# Nanobody design against Acetobacteraceae SecB

The target, protein translocase subunit SecB: MSPNDHADSVQGAAQAGSPGLLIGNQYVRSFSLTVPGAPGVYANVPLRVHMALGIDVSARQLADNQPNFEVTLVMRAQGLRDAPSAEVPNPERLYEAELAYSGLVMLQNAGPDTFEPLLLIEAPRMLFPGARNVLAMNVREAGFPVTMLQPVDFVALWHARRAQR

The starting nanobody: QVQLVESGGGLVQAGGSLRLSCAASGFTLNSKVVWWYRQAPGKEREWVAAIYPEFGVTWYADSVKGRFTISRDNAKNTVYLQMNSLKPEDTAVYYCNVKLWGSGGRLYSYWGQGTQVTVSA

Structure prediction before any mutation:
Amino acid sequence: MSPNDHADSVQGAAQAGSPGLLIGNQYVRSFSLTVPGAPGVYANVPLRVHMALGIDVSARQLADNQPNFEVTLVMRAQGLRDAPSAEVPNPERLYEAELAYSGLVMLQNAGPDTFEPLLLIEAPRMLFPGARNVLAMNVREAGFPVTMLQPVDFVALWHARRAQR
Amino acid sequence: QVQLVESGGGLVQAGGSLRLSCAASGFTLNSKVVWWYRQAPGKEREWVAAIYPEFGVTWYADSVKGRFTISRDNAKNTVYLQMNSLKPEDTAVYYCNVKLWGSGGRLYSYWGQGTQVTVSA
């Protein structure tokens, strides 16, 4: 198969058209939540819970030579009774959750200079509101308070991933 | 610590072929767009081809479409440029390039030292 089988109007950095993306279906790919201290923890649920949140982004191409991807946000949350500090270095974990939240993404006119930003910054940014709502709803259903999650800086996240070796 | 090393250049007759390699150390290529550029004497550096190695997504400049093929071997952390049907106009120093975020949030270009390709009439 020749690389030129995908010859379209998107040529290179200097000749890239109007790059963009379309988001189709969004869905929970997987979700788990555990309350290690159940049932006893429910005798004294705190008014505020510190959420330690880790986020990863991944993408999978759906078919060779097609601009269609499944982009997944993986959110790993720990609900802590206290923020970690010198006084409380290992706070009690009230809940643990992992969410894999995906969307179907088609890139439009992506050149070599826009491919990564569209797929790994813009698409995750568009998926985050849905992912945030699923995580918050399920933590509340587990009986714990949730503060509004702060916006995620997906540029910084992508930068950290590119810098890693 | 980040290094790119091009190899495979040389002298070839018009119509011939060469395969260039770009081997990386100090970072993984497969999740970064890898670019090939060339610079002929007295001319500005021009883009030739690019690949995103994880998915094998490729892009080509119009001047090389159908003649050049970019590919990768992720296990060897290496990208290749297969150059067929070479013309004297392809004579240049060929460079590979990646763009990485550095400290301070700035995007830095990293270049190899280049490999000379000379195509005789």

The site has two main patches. SecB P112, F115 and F69 form a nonpolar surface bordered by acidic D113 and E116, met chiefly by the binder's CDR1 and CDR2. Near SecB's C-terminus, a helix presents W158, H159, R161 and R162, an aromatic and basic patch met by CDR1 and CDR3.

Every structure and binding outcome here is a computed prediction, plausible but unmeasured. Each design is built on and compared with the template, the best sequence so far.

## F27D/V57Q/T58L/K99Y

Binder V57 rests on SecB F115, the K99 backbone hydrogen-bonds to SecB R162, F27 grazes SecB R165, and T58 makes no steady contact. Set against the template, F27D/V57Q/T58L/K99Y is predicted to be a far weaker binder. No reliable pose emerges. Polar glutamine may suit SecB F115 poorly, but its effect is not isolated.

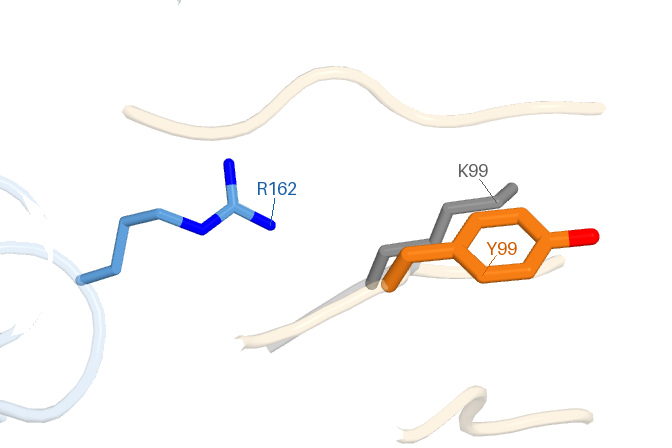
K99Y overlaid on the template pose near SecB R162, with the old side chain gray, the new one orange and target residues blue. Throughout, dashed lines are the polar contacts of just the one model drawn; the text follows the consensus of the predictions, so the two can differ.

## K99E/L100E

Binder K99 meets SecB R162 through its backbone, while L100 only brushes it. Introduce K99E/L100E and you get a steep decline in predicted binding. The complex cannot be modelled confidently, so simply putting acids near a target arginine appears insufficient.

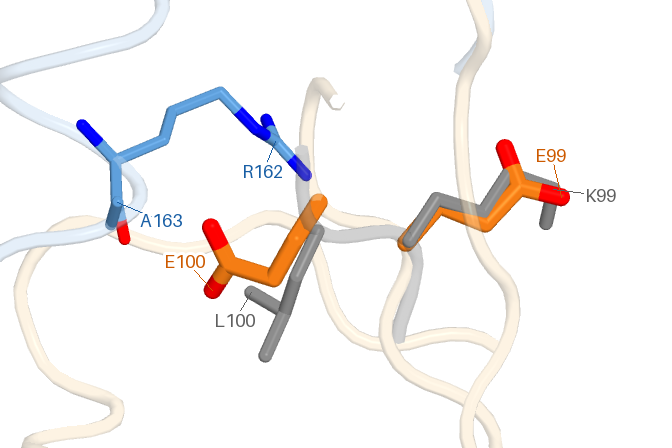
K99E/L100E overlaid near SecB R162 and A163.

## K32Y/E54K/K99R/W101R

Binder K32 and K99 hydrogen-bond with SecB R162, E54 grazes SecB A59, and W101 covers SecB W158, H159 and R162. Compared with the template, this variant's modelled binding is judged far worse.

In a shifted pose, binder R99 gains a salt bridge to SecB D8, but Y32 lacks the lysine's hydrogen bond and R101 retains only SecB H159. The losses on the helix probably outweigh the gain.

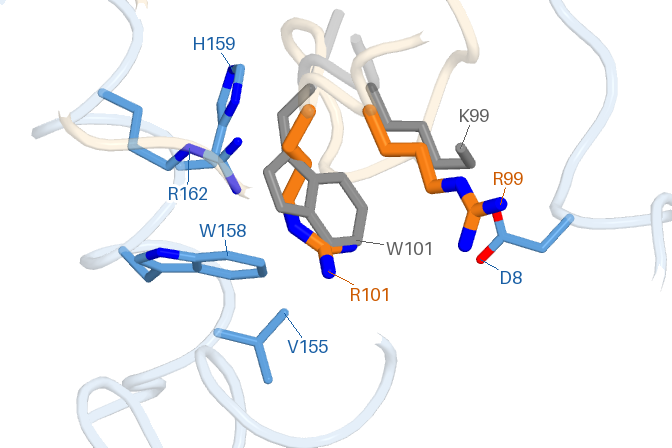
K99R/W101R with SecB D8, W158, H159 and R162.

## W35F/V57P

Here W35F/V57P alters two binder contacts: W35 with SecB P112 and D113, and V57 with SecB F115. Predicted binding is greatly diminished, and the pose is uncertain. The smaller ring may cover less surface, and proline may distort CDR2.

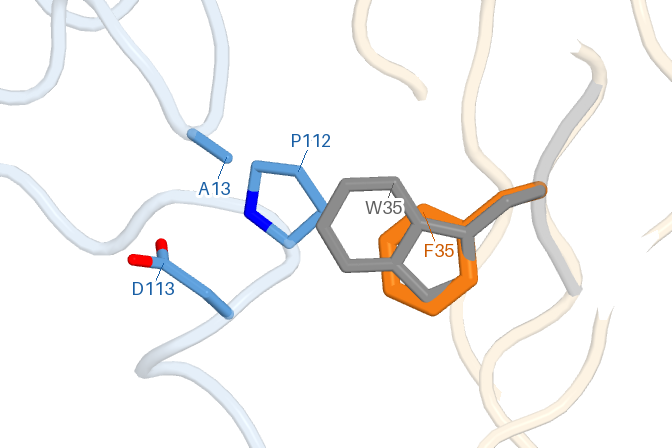
W35F overlaid near SecB A13, P112 and D113.

## F27E/W35F

Binder W35, lying on SecB P112 and D113, now changes alongside F27, which skims SecB R165. The F27E/W35F variant is expected to be a much weaker binder than the template, with no dependable pose. Both F35 designs fare badly, suggesting that the larger tryptophan ring matters, though neither tests it alone.

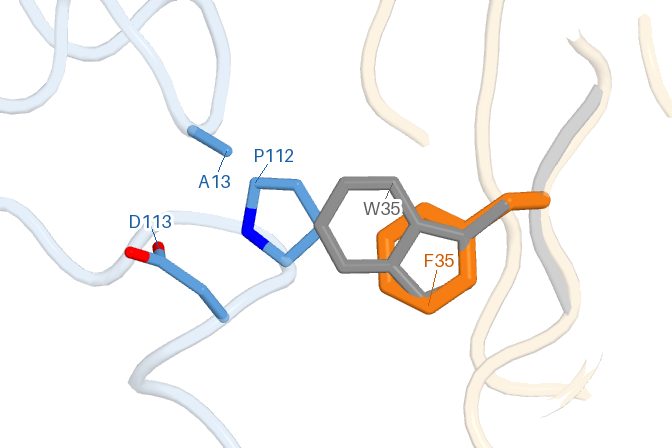
W35F on the template pose beside SecB A13, P112 and D113.

## F55L/W101T

Binder F55 touches SecB A59, R60, Q61, F69 and F115, while binder W101 spans SecB W158, H159 and R162. Introduce F55L/W101T and the result is an improvement in predicted binding. This design becomes the template.

The pose shifts, with binder L55 keeping SecB A59 and F69. Binder T101 hydrogen-bonds to the side chain and backbone of SecB H159, and pairs backbone to backbone with R162. Binder L107 takes over the three residues that the tryptophan covered. A small polar residue at 101 may let CDR3 combine hydrogen bonding with packing, although either mutation could drive the gain.

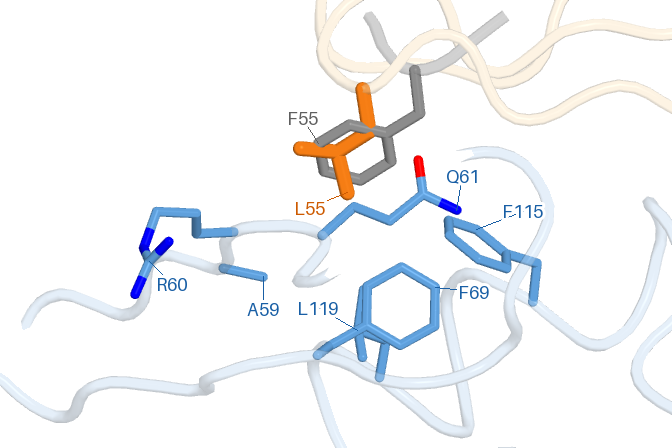
F55L with SecB A59, R60, Q61, F69 and F115.

## L55F/V57S/G105F/S109K

Binder L55 and V57 together cover SecB A59, F69 and F115. Binder G105 lightly touches SecB H159, as S109 does SecB P3 and N4. Against the new template, this variant's computed binding is judged much worse. No trustworthy pose shows why, but serine may leave the two target phenylalanines poorly covered.

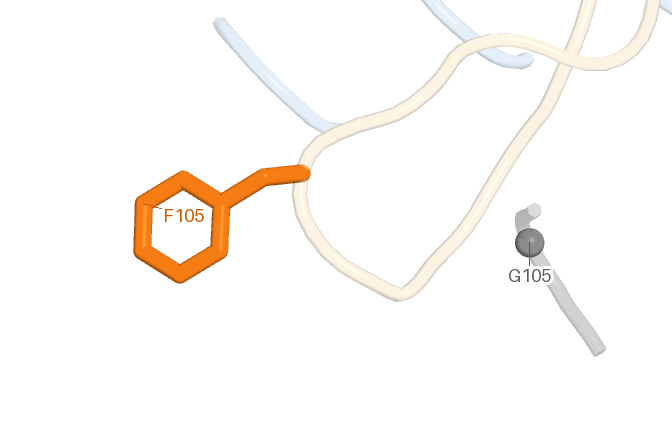
G105F on the template pose, with no target residue close enough to draw.

## Y52H/L55F/K99R/T101R

Here the mutations affect binder Y52, on SecB F115 and E116; L55, on SecB A59 and F69; and K99 and T101, both hydrogen-bonded to SecB's C-terminal helix. Modelled binding is sharply diminished.

Binder H52 gains a hydrogen bond to SecB E116, F55 meets SecB A59, F115 and L119, and R99 pairs with SecB D8. However, the pose shifts, binder V33 loses its contacts, and R101 sits near SecB R162 without threonine's hydrogen bonds. Repulsion between these arginines probably contributes.

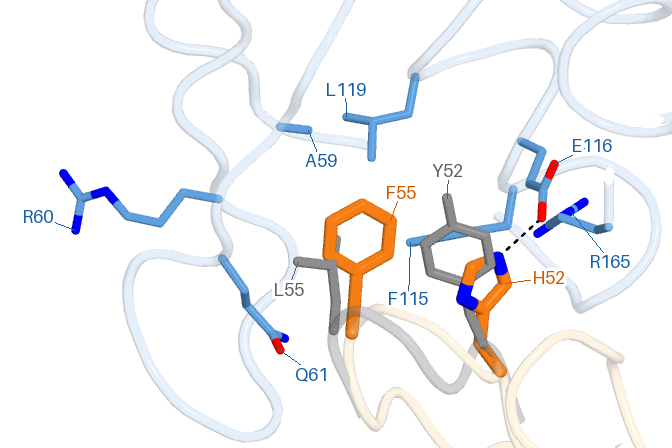
Y52H/L55F with SecB A59, F115, E116 and L119.

## V33I/P53M/T101R/S109T

Binder V33 contacts SecB P112 and E116, and T101 bonds to SecB H159 and R162. Binder S109 grazes SecB's N-terminus, and P53 has no steady partner. Set against the template, this variant is a far weaker predicted binder. Its placement is unresolved, though arginine at 101 is again a suspect.

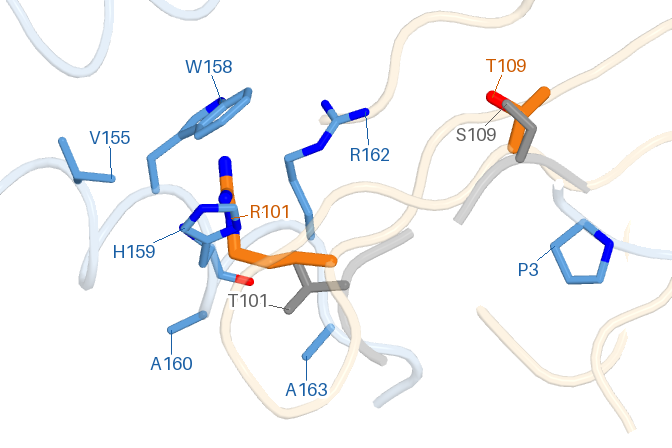
T101R/S109T overlaid near SecB P3, H159 and R162.

## Y52G/L107M

Binder Y52 lies against SecB F115 and E116, and binder L107 against SecB W158, H159 and R162. Introducing Y52G/L107M brings a large decline in expected binding, with no convincing pose. Glycine removes an entire aromatic side chain and may loosen CDR2; methionine's share is unknown.

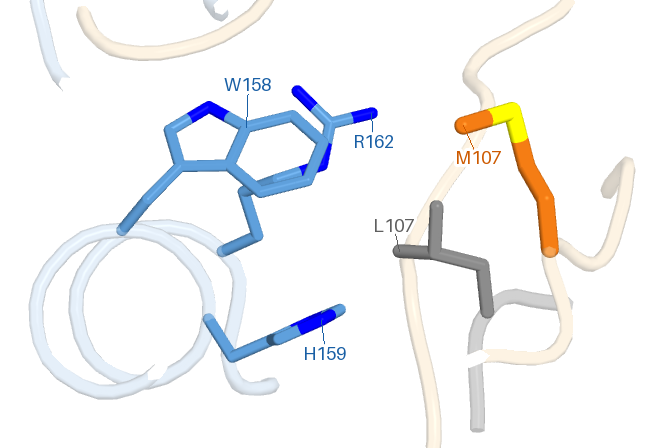
L107M overlaid near SecB W158, H159 and R162.

## S31A/W59I/L107V/Y108A

Binder W59 hydrogen-bonds to the SecB A110 backbone and covers SecB G111, P112 and F115. Binder S31 touches SecB R161, L107 rests on the same helix, and Y108 skims SecB's N-terminus. This design's predicted binding is judged far below the template's, and its pose is uncertain. Isoleucine offers neither tryptophan's ring nor its side-chain hydrogen-bond donor, a plausible cost.

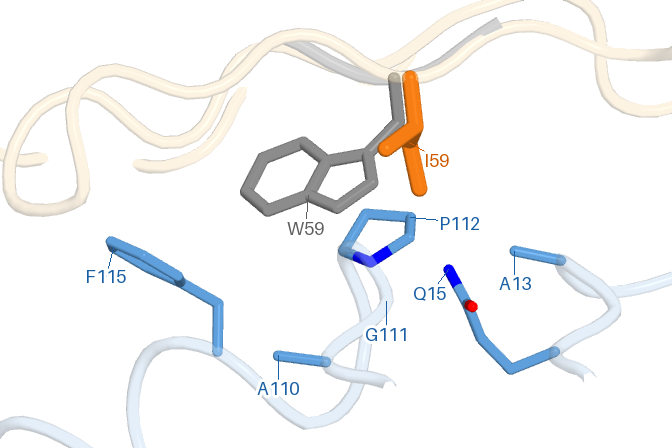
W59I overlaid near SecB A110, G111, P112 and F115.

## L107F/Y108I/S109N/Y110L

Here the end of CDR3 changes. Binder L107 contacts SecB W158, H159 and R162, Y108 and S109 brush SecB P3 and N4, and Y110 hydrogen-bonds to SecB Q164. Predicted binding is enhanced, and all four mutations enter the template.

Binder F107 keeps leucine's partners, while positions 108 to 110 make no steady contact. As the pose shifts, binder K32 regains its hydrogen bond to the SecB R162 backbone, and the G105 backbone bonds to SecB H159. Binder V33 stops packing against SecB P112, and T101 against SecB R162. A phenyl ring may suit the helix's flat side chains, but the gain belongs to the whole set.

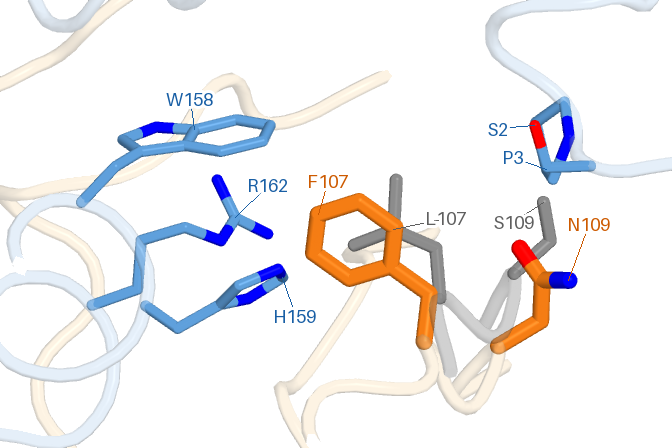
L107F/S109N with SecB P3, W158, H159 and R162.

## K32Y/T101R

Binder K32 hydrogen-bonds to the SecB R162 backbone, and binder T101 to SecB H159. The K32Y/T101R variant is modelled as a much weaker binder than the updated template. It has no reliable pose, possibly because it endangers both bonds and brings arginine to a basic helix.

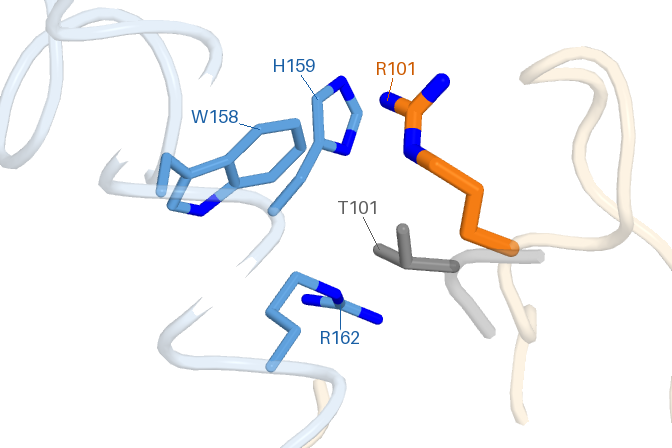
T101R with SecB W158, H159 and R162.

## G26S/L55S/G105S/F107Y

The backbones of binder G26 and G105 bond to SecB R165 and H159, respectively. Binder L55 meets SecB A59 and F69, and F107 covers the C-terminal helix. Make these mutations and computed binding drops steeply, leaving the pose undetermined. Lost nonpolar contact at 55 or lost glycine flexibility could contribute, so tyrosine cannot be singled out.

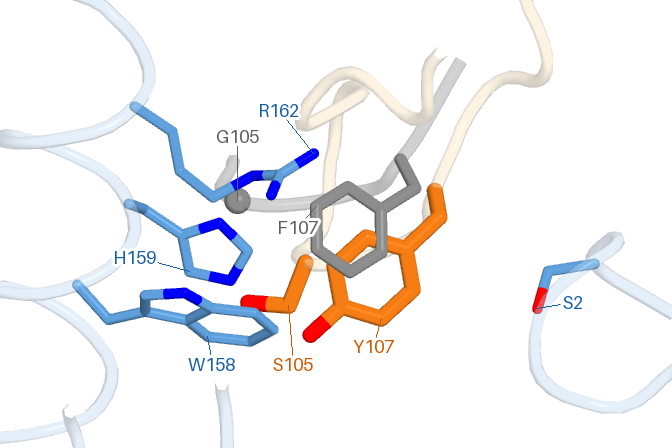
G105S/F107Y overlaid near SecB W158, H159 and R162.

## K32F/L55F/K99R/T101R

Binder K32 and K99 bond to SecB R162, T101 bonds to SecB H159, and L55 touches SecB A59 and F69. Relative to the template, modelled binding is judged far worse. No dependable complex results. Phenylalanine cannot replace lysine's hydrogen bond, and binder R101 may again be repelled.

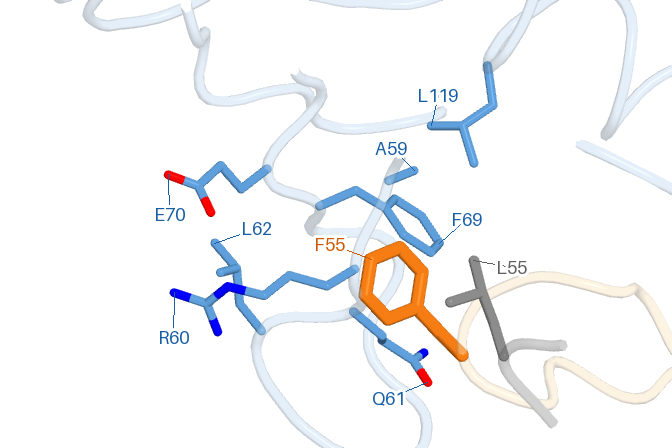
L55F overlaid near SecB A59, Q61, F69 and L119.

## E54Q/L55D

Here E54Q/L55D is examined. Binder E54 forms a salt bridge with SecB R161, while L55 sits against SecB A59 and F69. Expected binding is severely diminished, with no clear pose. Moving the negative charge along one position probably sacrifices the salt bridge and puts a carboxylate against nonpolar surface.

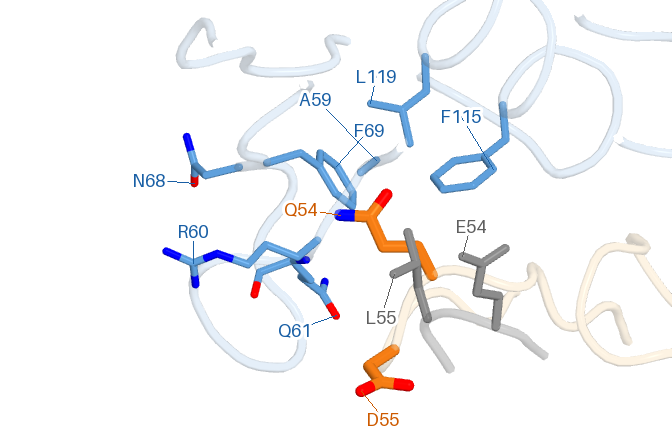
E54Q/L55D overlaid near SecB A59, F69 and F115.

## L29F/E54G/F107E/N109S

Binder E54 pairs with SecB R161, and F107 covers SecB W158, H159 and R162. Binder L29 and N109 lack steady contacts. Set against the template, this variant is predicted to bind far more weakly. It cannot be placed confidently, but removing both the salt bridge and the aromatic packing is a likely cause.

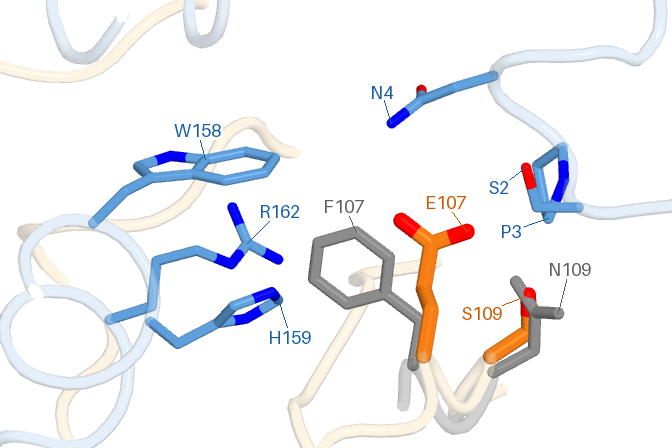
F107E/N109S overlaid near SecB W158, H159 and R162.

## The resulting design and what SecB favors

The best design carries F55L/W101T/L107F/Y108I/S109N/Y110L. It is predicted to bind better than the starting nanobody, and its interface is modelled with confidence.

Its sequence: QVQLVESGGGLVQAGGSLRLSCAASGFTLNSKVVWWYRQAPGKEREWVAAIYPELGVTWYADSVKGRFTISRDNAKNTVYLQMNSLKPEDTAVYYCNVKLTGSGGRFINLWGQGTQVTVSA

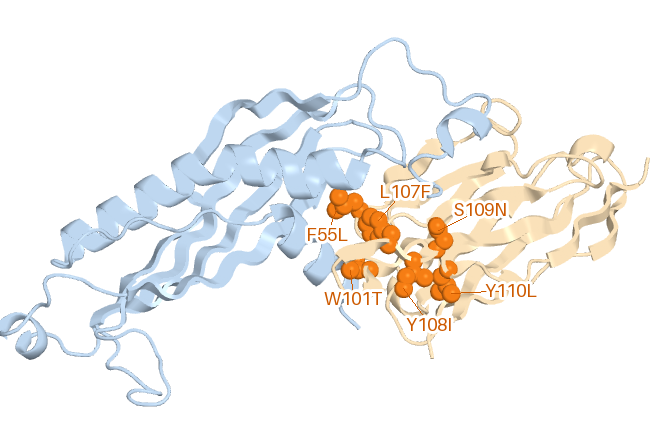
The final complex, with SecB pale blue, the binder pale orange and side chains that differ from the start as orange spheres.

Because every design changes several residues, preferences at single positions are inferences. Around SecB P112 and F115, the predictions favor large aromatics at binder positions 35, 52 and 59, supported by framework W47. They favor aliphatic side chains at binder 55 and 57, over SecB A59, F69 and F115, with the binder V33 backbone bonded to SecB E116.

At the C-terminal helix, they favor a small hydrogen-bonding residue at binder 101, facing SecB H159, and a hydrophobic one at 107, phenylalanine in the best design. Binder K32 supplies a hydrogen bond to the SecB R162 backbone, and binder E54 an acidic partner for SecB R161. Binder G26, K99 and G105 add backbone hydrogen bonds, whereas 108 to 110 appear to need no direct contact.

The predictions argue against arginine at binder 101, polar residues at 55 or 57, removing the acid at 54, and shrinking the aromatics at 35, 52 or 59.